Side-chain swaps in a minibinder for a DUF4351 protein

The target is a DUF4351 domain-containing protein from Streptomyces.

Target sequence: MGTGLRHFRGFVAESFRDEGRVEGRAEDILRILDLRGVPVPEAARQRVSACTDLAVLDVWFERAVTAPSADAVFGDG

Starting binder sequence: MSEIEIRKLEALKEIIFLIGGRHFKDNPDLSPEEAYEKHMELKAELEKAENLKDLEKIVKEFMPEKFEMFQGLVELINAKPFFQN

Predicted starting complex, target first:
Amino acid sequence: MGTGLRHFRGFVAESFRDEGRVEGRAEDILRILDLRGVPVPEAARQRVSACTDLAVLDVWFERAVTAPSADAVFGDG
Amino acid sequence: MSEIEIRKLEALKEIIFLIGGRHFKDNPDLSPEEAYEKHMELKAELEKAENLKDLEKIVKEFMPEKFEMFQGLVELINAKPFFQN
Repeated sequence: MGTGLRHFRGFVAESFRDEGRVEGRAEDILRILDLRGVPVPEAARQRVSACTDLAVLDVWFERAVTAPSADAVFGDG
Repeated sequence: MSEIEIRKLEALKEIIFLIGGRHFKDNPDLSPEEAYEKHMELKAELEKAENLKDLEKIVKEFMPEKFEMFQGLVELINAKPFFQN
């Protein structure tokens, strides 16, 4: 108990693992599209949710802010 | 404000909040605690905002590097047909 600040680091470090960051970024992408009123077909939703590559998710996140459609987020070109 | 204008403002606030969270967390010069504090400061300012001009000032203050992206977002949200109903 007396070293609670140092032990909080263990919990915080677990929250910053790549797996946790991946899930949060995928959720943010989908939330942005929803807030913008961009329809997200189930296949596109699954594609975003299944992605585990943070670099790819970062690209999709930036695109989600201005993409005209869910397919444009993926930029298949 | 009309219901449509309220929806647009609230959508922009949440999108800016999401952009800000990633912006601060990905900044290598900020510790996790500093990034969290910046994110919560951003949230507090967004809660006070009452119009688009307020949002512009907030974006310039907290993440000026994202201002051009924000302007593009505003144009897209204003052009969406379902926001114009």

Every structure and outcome here reflects a computed view of the interface, not a laboratory measurement.

Is predicted binding worse or better with the binder swap Phe83Thr? Neither; it is about unchanged. The binder's Phe83 lies in a terminal loop against target Arg36, whereas threonine finds no lasting partner and the binder repositions. The ring seems dispensable here. The starting design remains the template, the best design so far, from which each mutant is made and against which it is judged.

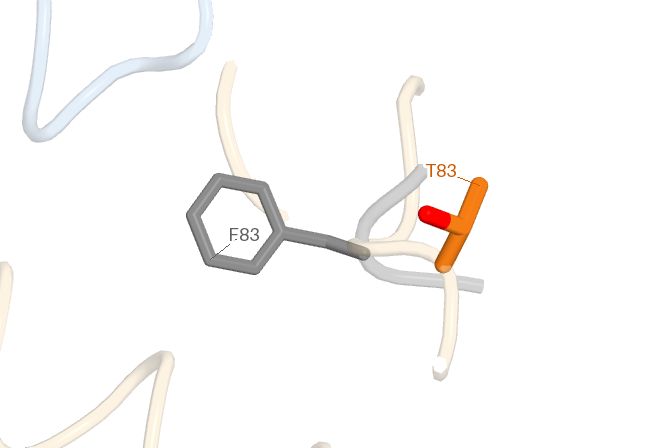
Phe83Thr, with the old binder overlaid on the new pose, the old side chain gray and the new orange; target residues, blue in close-ups, are too distant to appear. Only one of the repeated predictions is pictured each time, with dashes for its possible hydrogen bonds; only those that persist from model to model count as bonds in the text.

Should I prioritize Leu18Gln with Phe83Trp when choosing binders to make? No; predicted binding falls sharply. Leu18, in the binder's first helix, rests on target Asp28, Arg31 and Ile32. The mutant cannot be placed reliably, so its contacts are unknown. Making a hydrophobic contact polar is a plausible cause, but the swaps are not separated.

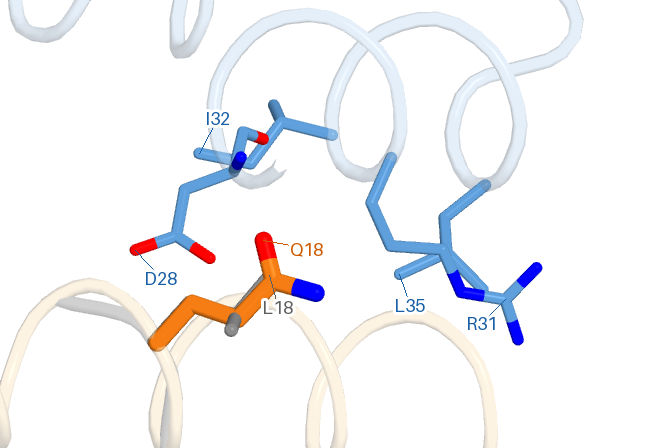
Leu18Gln, overlaid on the earlier pose, with target Asp28, Arg31, Ile32 and Leu35.

Is binding expected to be better after Met69Trp and Phe82Asp, or not? It is expected to be far worse. In the binder's fourth helix, tryptophan meets target Val65 as methionine does, while Asp82 gives up the loop's hold on target Arg36 and Gly37. The binder moves and picks up target Phe8, Val12 and Phe16. Those additions may signal displacement more than a closer fit; this mutant alone cannot say which swap is responsible.

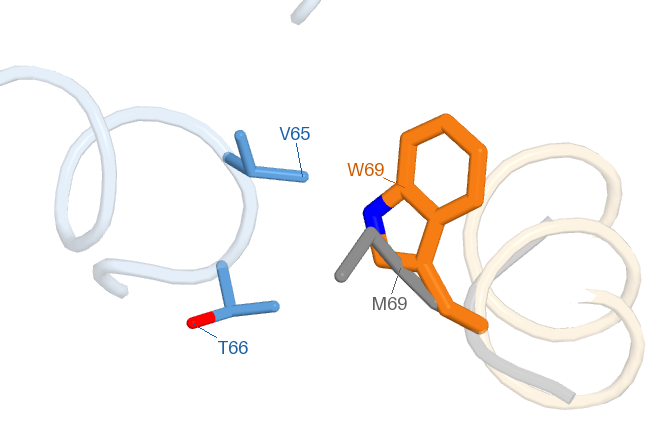
Met69Trp, with the old binder overlaid on the new pose, beside target Val65 and Thr66.

Is Phe83His favourable or unfavourable for binding? Neither; the prediction looks neutral. Histidine keeps a ring but not the contact with target Arg36. The pose changes, and binder Arg22 stops packing against target Asp58, with little apparent cost.

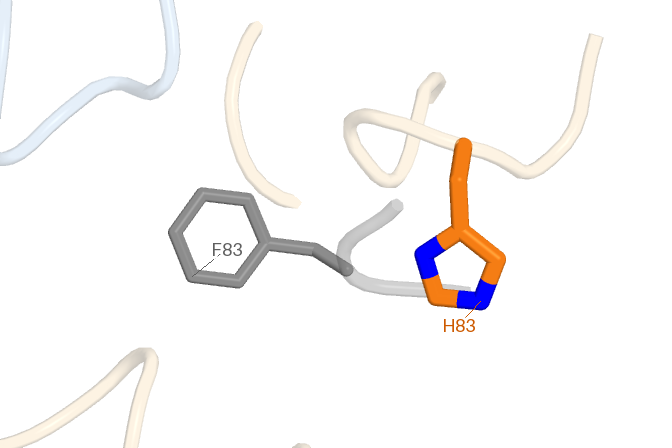
Phe83His, with the old binder overlaid on the new pose and no target residue near enough to draw.

Does Met69Tyr make modelled binding worse or better? Worse. Methionine touches target Val65, while tyrosine also reaches Glu62 and Thr66 and hydrogen-bonds to the Glu62 backbone. The added contacts do not explain the decline. Since the binder shifts, a rigid ring may fit here only at the expense of the wider interface.

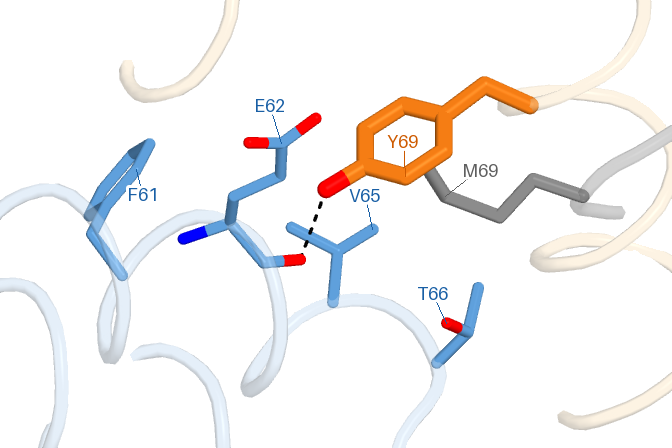
Met69Tyr beside target Phe61, Glu62, Val65 and Thr66.

Does Ala11Thr deserve priority? Not particularly; predicted binding stays about level. Both side chains sit in the binder's first helix against target Leu35, suggesting room for threonine's extra methyl and hydroxyl but no reward for them.

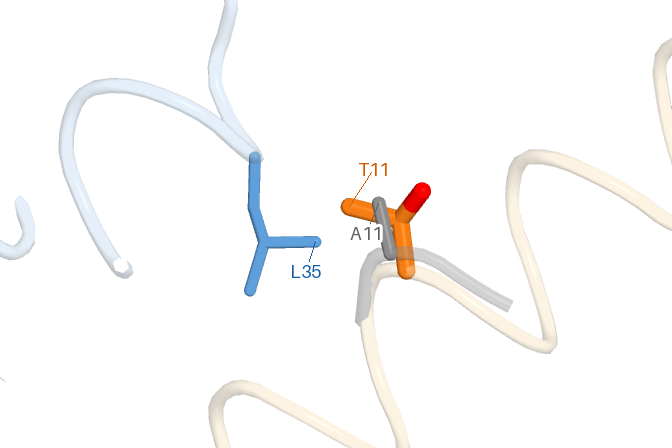
Ala11Thr next to target Leu35.

Does Phe83Glu improve computed binding, or not? It does not; binding is much the same. Glutamate could in principle pair with target Arg36, which the phenylalanine leans on, but the binder shifts and the acid makes no steady contact. An opposite charge on a loop does not guarantee a salt bridge.

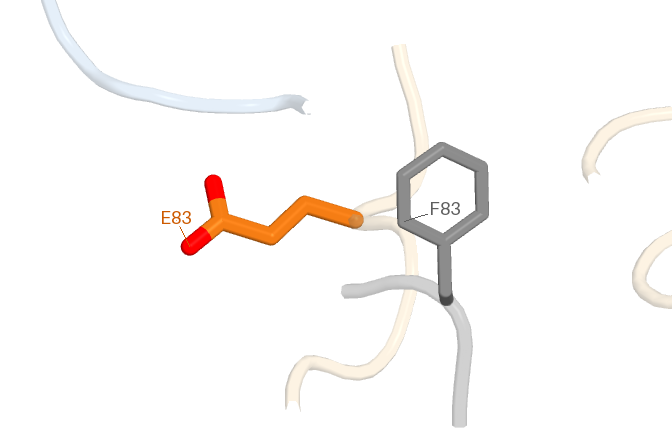
Phe83Glu, with the old binder overlaid on the new pose and no target residue within drawing range.

Are Met69Asp and Phe82Asp together favourable or unfavourable? Neither, in the prediction. Binder position 69 trades packing on target Val65 for a graze of Thr66, and position 82 leaves target Arg36 and Gly37. In the altered pose, binder Lys25 reaches target Phe16, while binder Arg22 loses its packing against target Asp58. The contacts do not explain why so much loss is tolerated. Still, this mutant differs from the Met69Trp pair only at position 69, which, with the tyrosine result, suggests that bulky rings fit badly there.

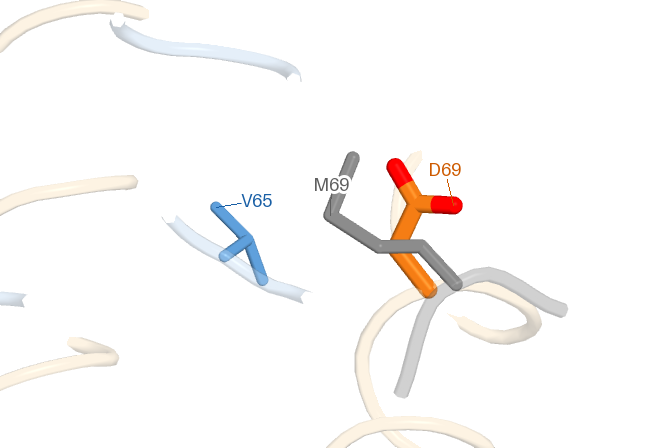
Met69Asp near target Val65.

Is binding worse or better with Ala11Val and Ile15Leu? It is predicted to be worse. Both first-helix positions keep their contact with target Leu35, and Leu15 adds target Ile32 and Arg36. The contacts offer no clear reason for the drop, and neither swap can be blamed alone.

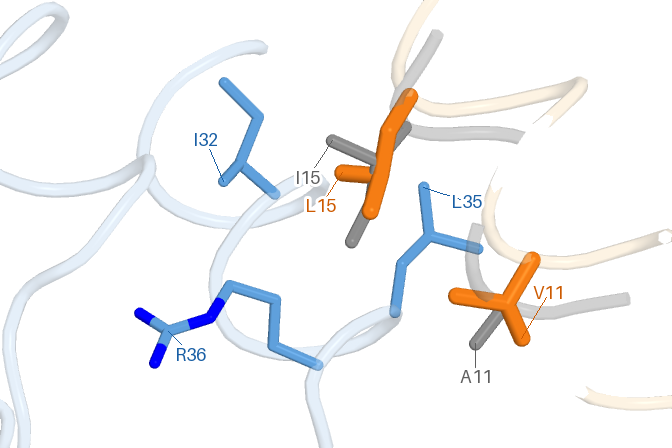
Ala11Val and Ile15Leu with target Ile32, Leu35 and Arg36.

Should Leu73Arg move up the list of binders to make? No; modelled binding falls. Leu73, in the binder's fourth helix, spans target Arg36 and Val65, whereas arginine lies against Thr66. The binder resettles, with its Leu76 gaining a backbone hydrogen bond to target Arg36 and its Ile77 meeting target Val65, but its Leu18 and Arg22 lose packing on target Ile32 and Asp58, respectively. A positive charge probably suits this spot between a valine and an arginine poorly.

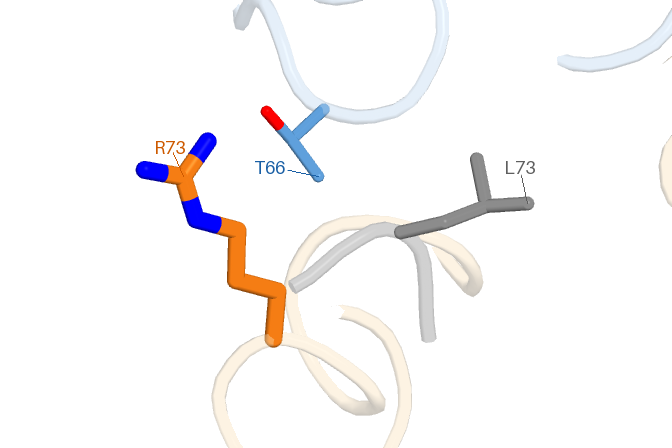
Leu73Arg, with the old binder overlaid on the new pose, beside target Thr66.

Is predicted binding better after Pro32Ile, or not? No better; it is about the same. Neither residue at this position in the binder's second helix holds a contact with the target, which may explain the indifference despite a change in pose. The template is still the starting design.

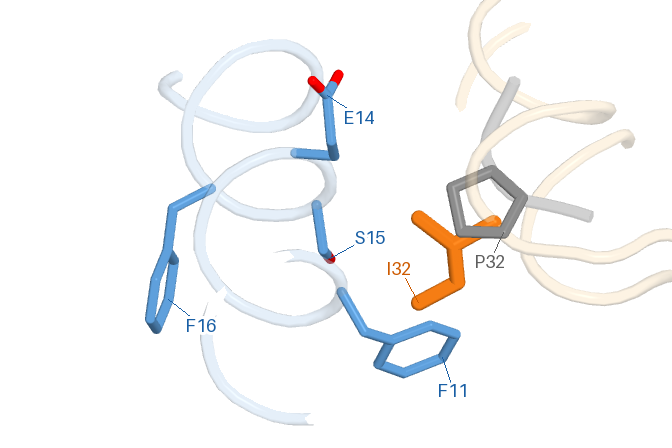
Pro32Ile with target Phe11, Glu14, Ser15 and Phe16.

Is Leu76Ala favourable or unfavourable for predicted binding? Favourable, and this mutant becomes the template. Leucine in the binder's fourth helix presses on target Thr66, while alanine only brushes Thr66 and Arg36. The pose adjusts, bringing binder Ile15 against target Arg36 and binder Met69 against target Glu62. Removing bulk seems to let other side chains settle onto the target.

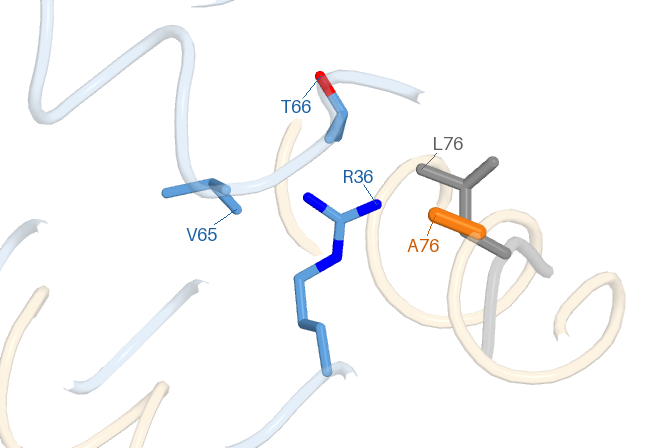
Leu76Ala with target Arg36, Val65 and Thr66.

Is computed binding worse or better with Leu18Pro? Far worse. The template's Leu18 lies against target Arg31 and Ile32, and with proline no dependable arrangement of the complex emerges. Proline lacks the backbone hydrogen-bond donor a helix needs, so it likely distorts the first helix as well as removing leucine's packing.

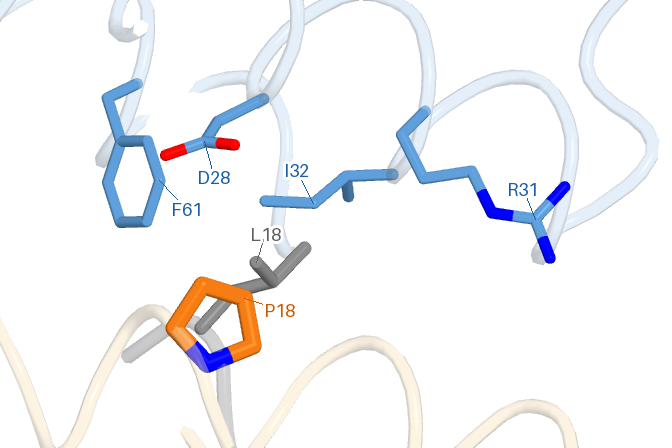
Leu18Pro, overlaid on the earlier pose, with target Asp28, Arg31, Ile32 and Phe61.

Should I prioritize Leu18Ile with Arg22Gln? Yes; predicted binding rises, and both swaps join the template. Isoleucine retains target Arg31 and Ile32 and adds Asp28 and Phe61. One helical turn along, binder Arg22 forms a salt bridge with target Asp58 but sits close to the like charge of target Arg25. Glutamine gives up that bridge and hydrogen-bonds to Arg25, still packing against it and Phe61. The binder shifts, and its Lys66 loses a salt bridge to target Glu62. Broader packing and relief of repulsion may outweigh the lost bridges, though the credit cannot be divided.

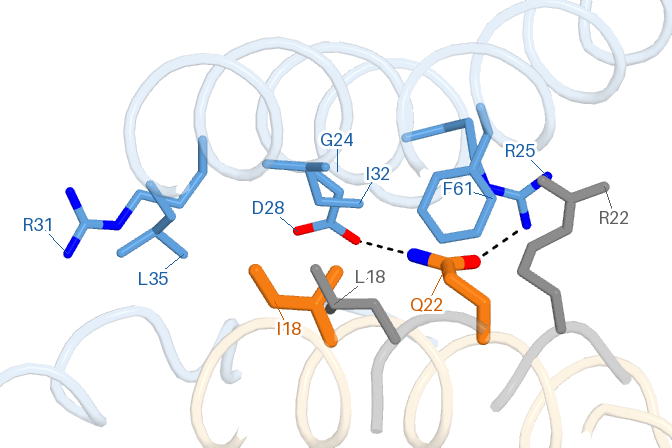
Leu18Ile and Arg22Gln with target residues including Arg25, Asp28, Arg31, Ile32 and Phe61.

Does modelled binding improve after Ala76Phe, or not? No, it worsens. In the current template Ala76 nestles against target Thr66, whereas phenylalanine rests on target Arg36. Binder Asp26 also ends up near the like charge of target Asp58. As with leucine, a large side chain here seems to interfere with how the binder sits.

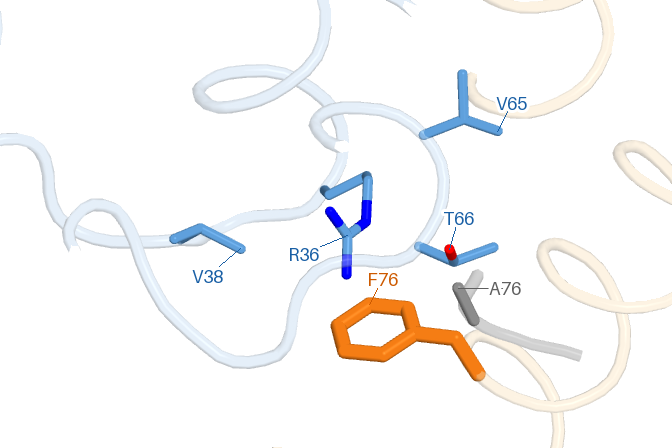
Ala76Phe with target Arg36, Val38, Val65 and Thr66.

Is Phe17Met with Ala76Leu favourable or unfavourable? Unfavourable for predicted binding. Binder position 17, in the first helix, has no steady partner before or after, and position 76 keeps target Thr66. However, binder Ile15 loses target Ile32 and Arg36, and binder Met69 loses target Glu62. This largely reverses the gains of Leu76Ala, making leucine the likelier cause, although Phe17Met may contribute.

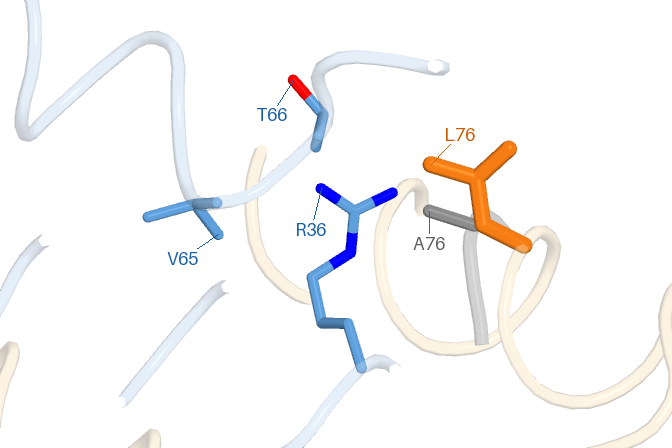
Ala76Leu with target Arg36, Val65 and Thr66.

Is binding to the target expected to be worse or better with Lys80Ser? Better, so the template takes this swap too. Lysine in the binder's terminal loop has no lasting contact, and serine only skims target Arg36. So faint a touch hardly explains the gain; removing a long, positive side chain near that arginine may help.

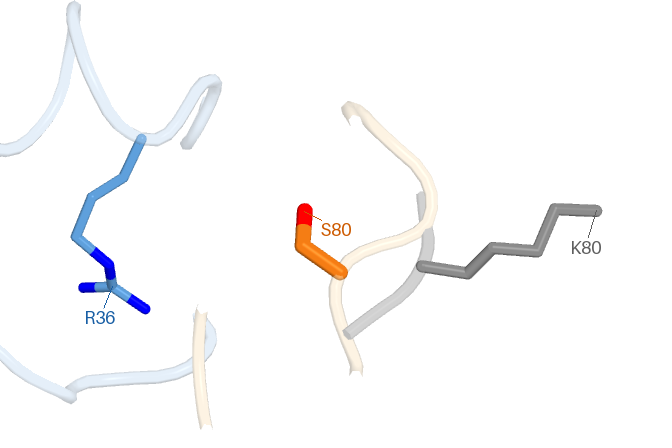
Lys80Ser near target Arg36.

Is Phe83Asp worth prioritizing? No; computed binding drops. Aspartate loses the ring's contact with target Arg36, and binder Phe82 comes away from target Gly37, although binder Ala76 gains packing on target Thr66. Threonine, histidine and glutamate lose the same Arg36 contact harmlessly in the starting design, so neither that loss nor negative charge is a sufficient explanation. This template may depend more on its loop, or aspartate may particularly disturb it.

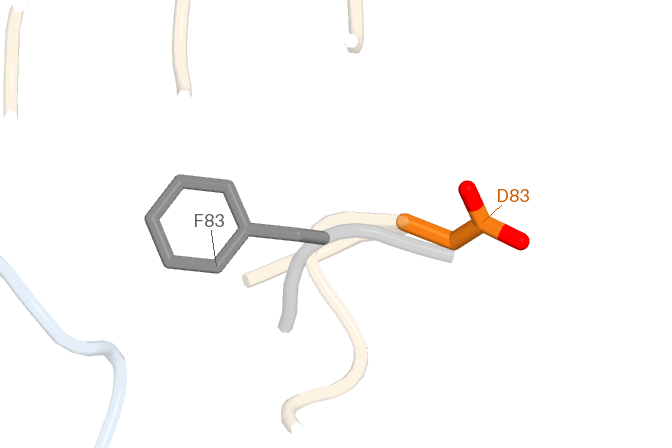
Phe83Asp, with the old binder overlaid on the new pose and no target residue close enough to show.

Is binding better after Asp26Asn, or not? Not better; the prediction is about unchanged, and the template keeps Asp26. This first-helix aspartate forms a salt bridge with target Arg25, while asparagine only grazes target Arg21 and Arg25. The bridge appears to add little net benefit.

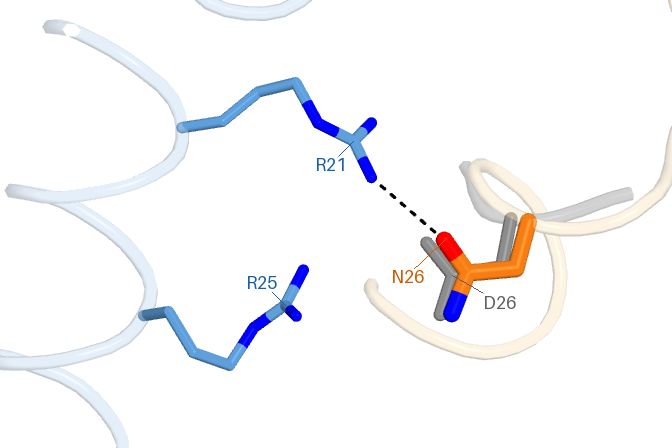
Asp26Asn with target Arg21 and Arg25.

The best design overall carries Leu18Ile, Arg22Gln, Leu76Ala and Lys80Ser. It is predicted to bind far better than the start, with a confidently modelled interface.

Its sequence is: MSEIEIRKLEALKEIIFIIGGQHFKDNPDLSPEEAYEKHMELKAELEKAENLKDLEKIVKEFMPEKFEMFQGLVEAINASPFFQN

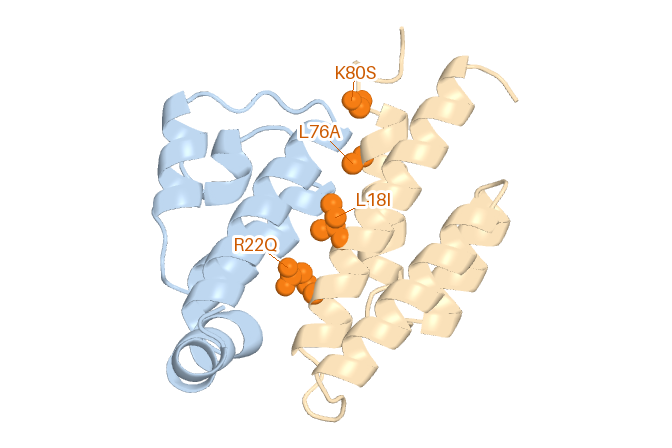
The whole final complex, with the target pale blue, the binder pale orange and side chains that differ from the start as orange spheres.

The predictions favour a binder that lays two largely hydrophobic helical faces on this target. In the binder's first helix, Ile15, Ile18 and Ile19 cover target Ile32, Leu35, Phe61 and Val65. Polar residues flank them: binder Glu14 pairs with target Arg31, and binder Gln22 hydrogen-bonds to target Arg25 and Asp28. Isoleucine at 18 and neutral glutamine at 22 are favoured as a pair, while the charge at 26 looks optional. In the fourth helix, binder Met69 and Leu73 cover target Val65, and position 76 does best as a small alanine. Binder Leu73, Ile77, Phe82 and Phe83 gather around target Arg36, with serine preferred to lysine at nearby position 80.

On the binder, the predictions argue against proline at 18, bulky rings at 69, arginine at 73, large side chains at 76 and aspartate at 83, as well as the pairs Leu18Gln with Phe83Trp and Ala11Val with Ile15Leu. They appear to favour side chains that let both helices settle together over those that merely add contacts of their own.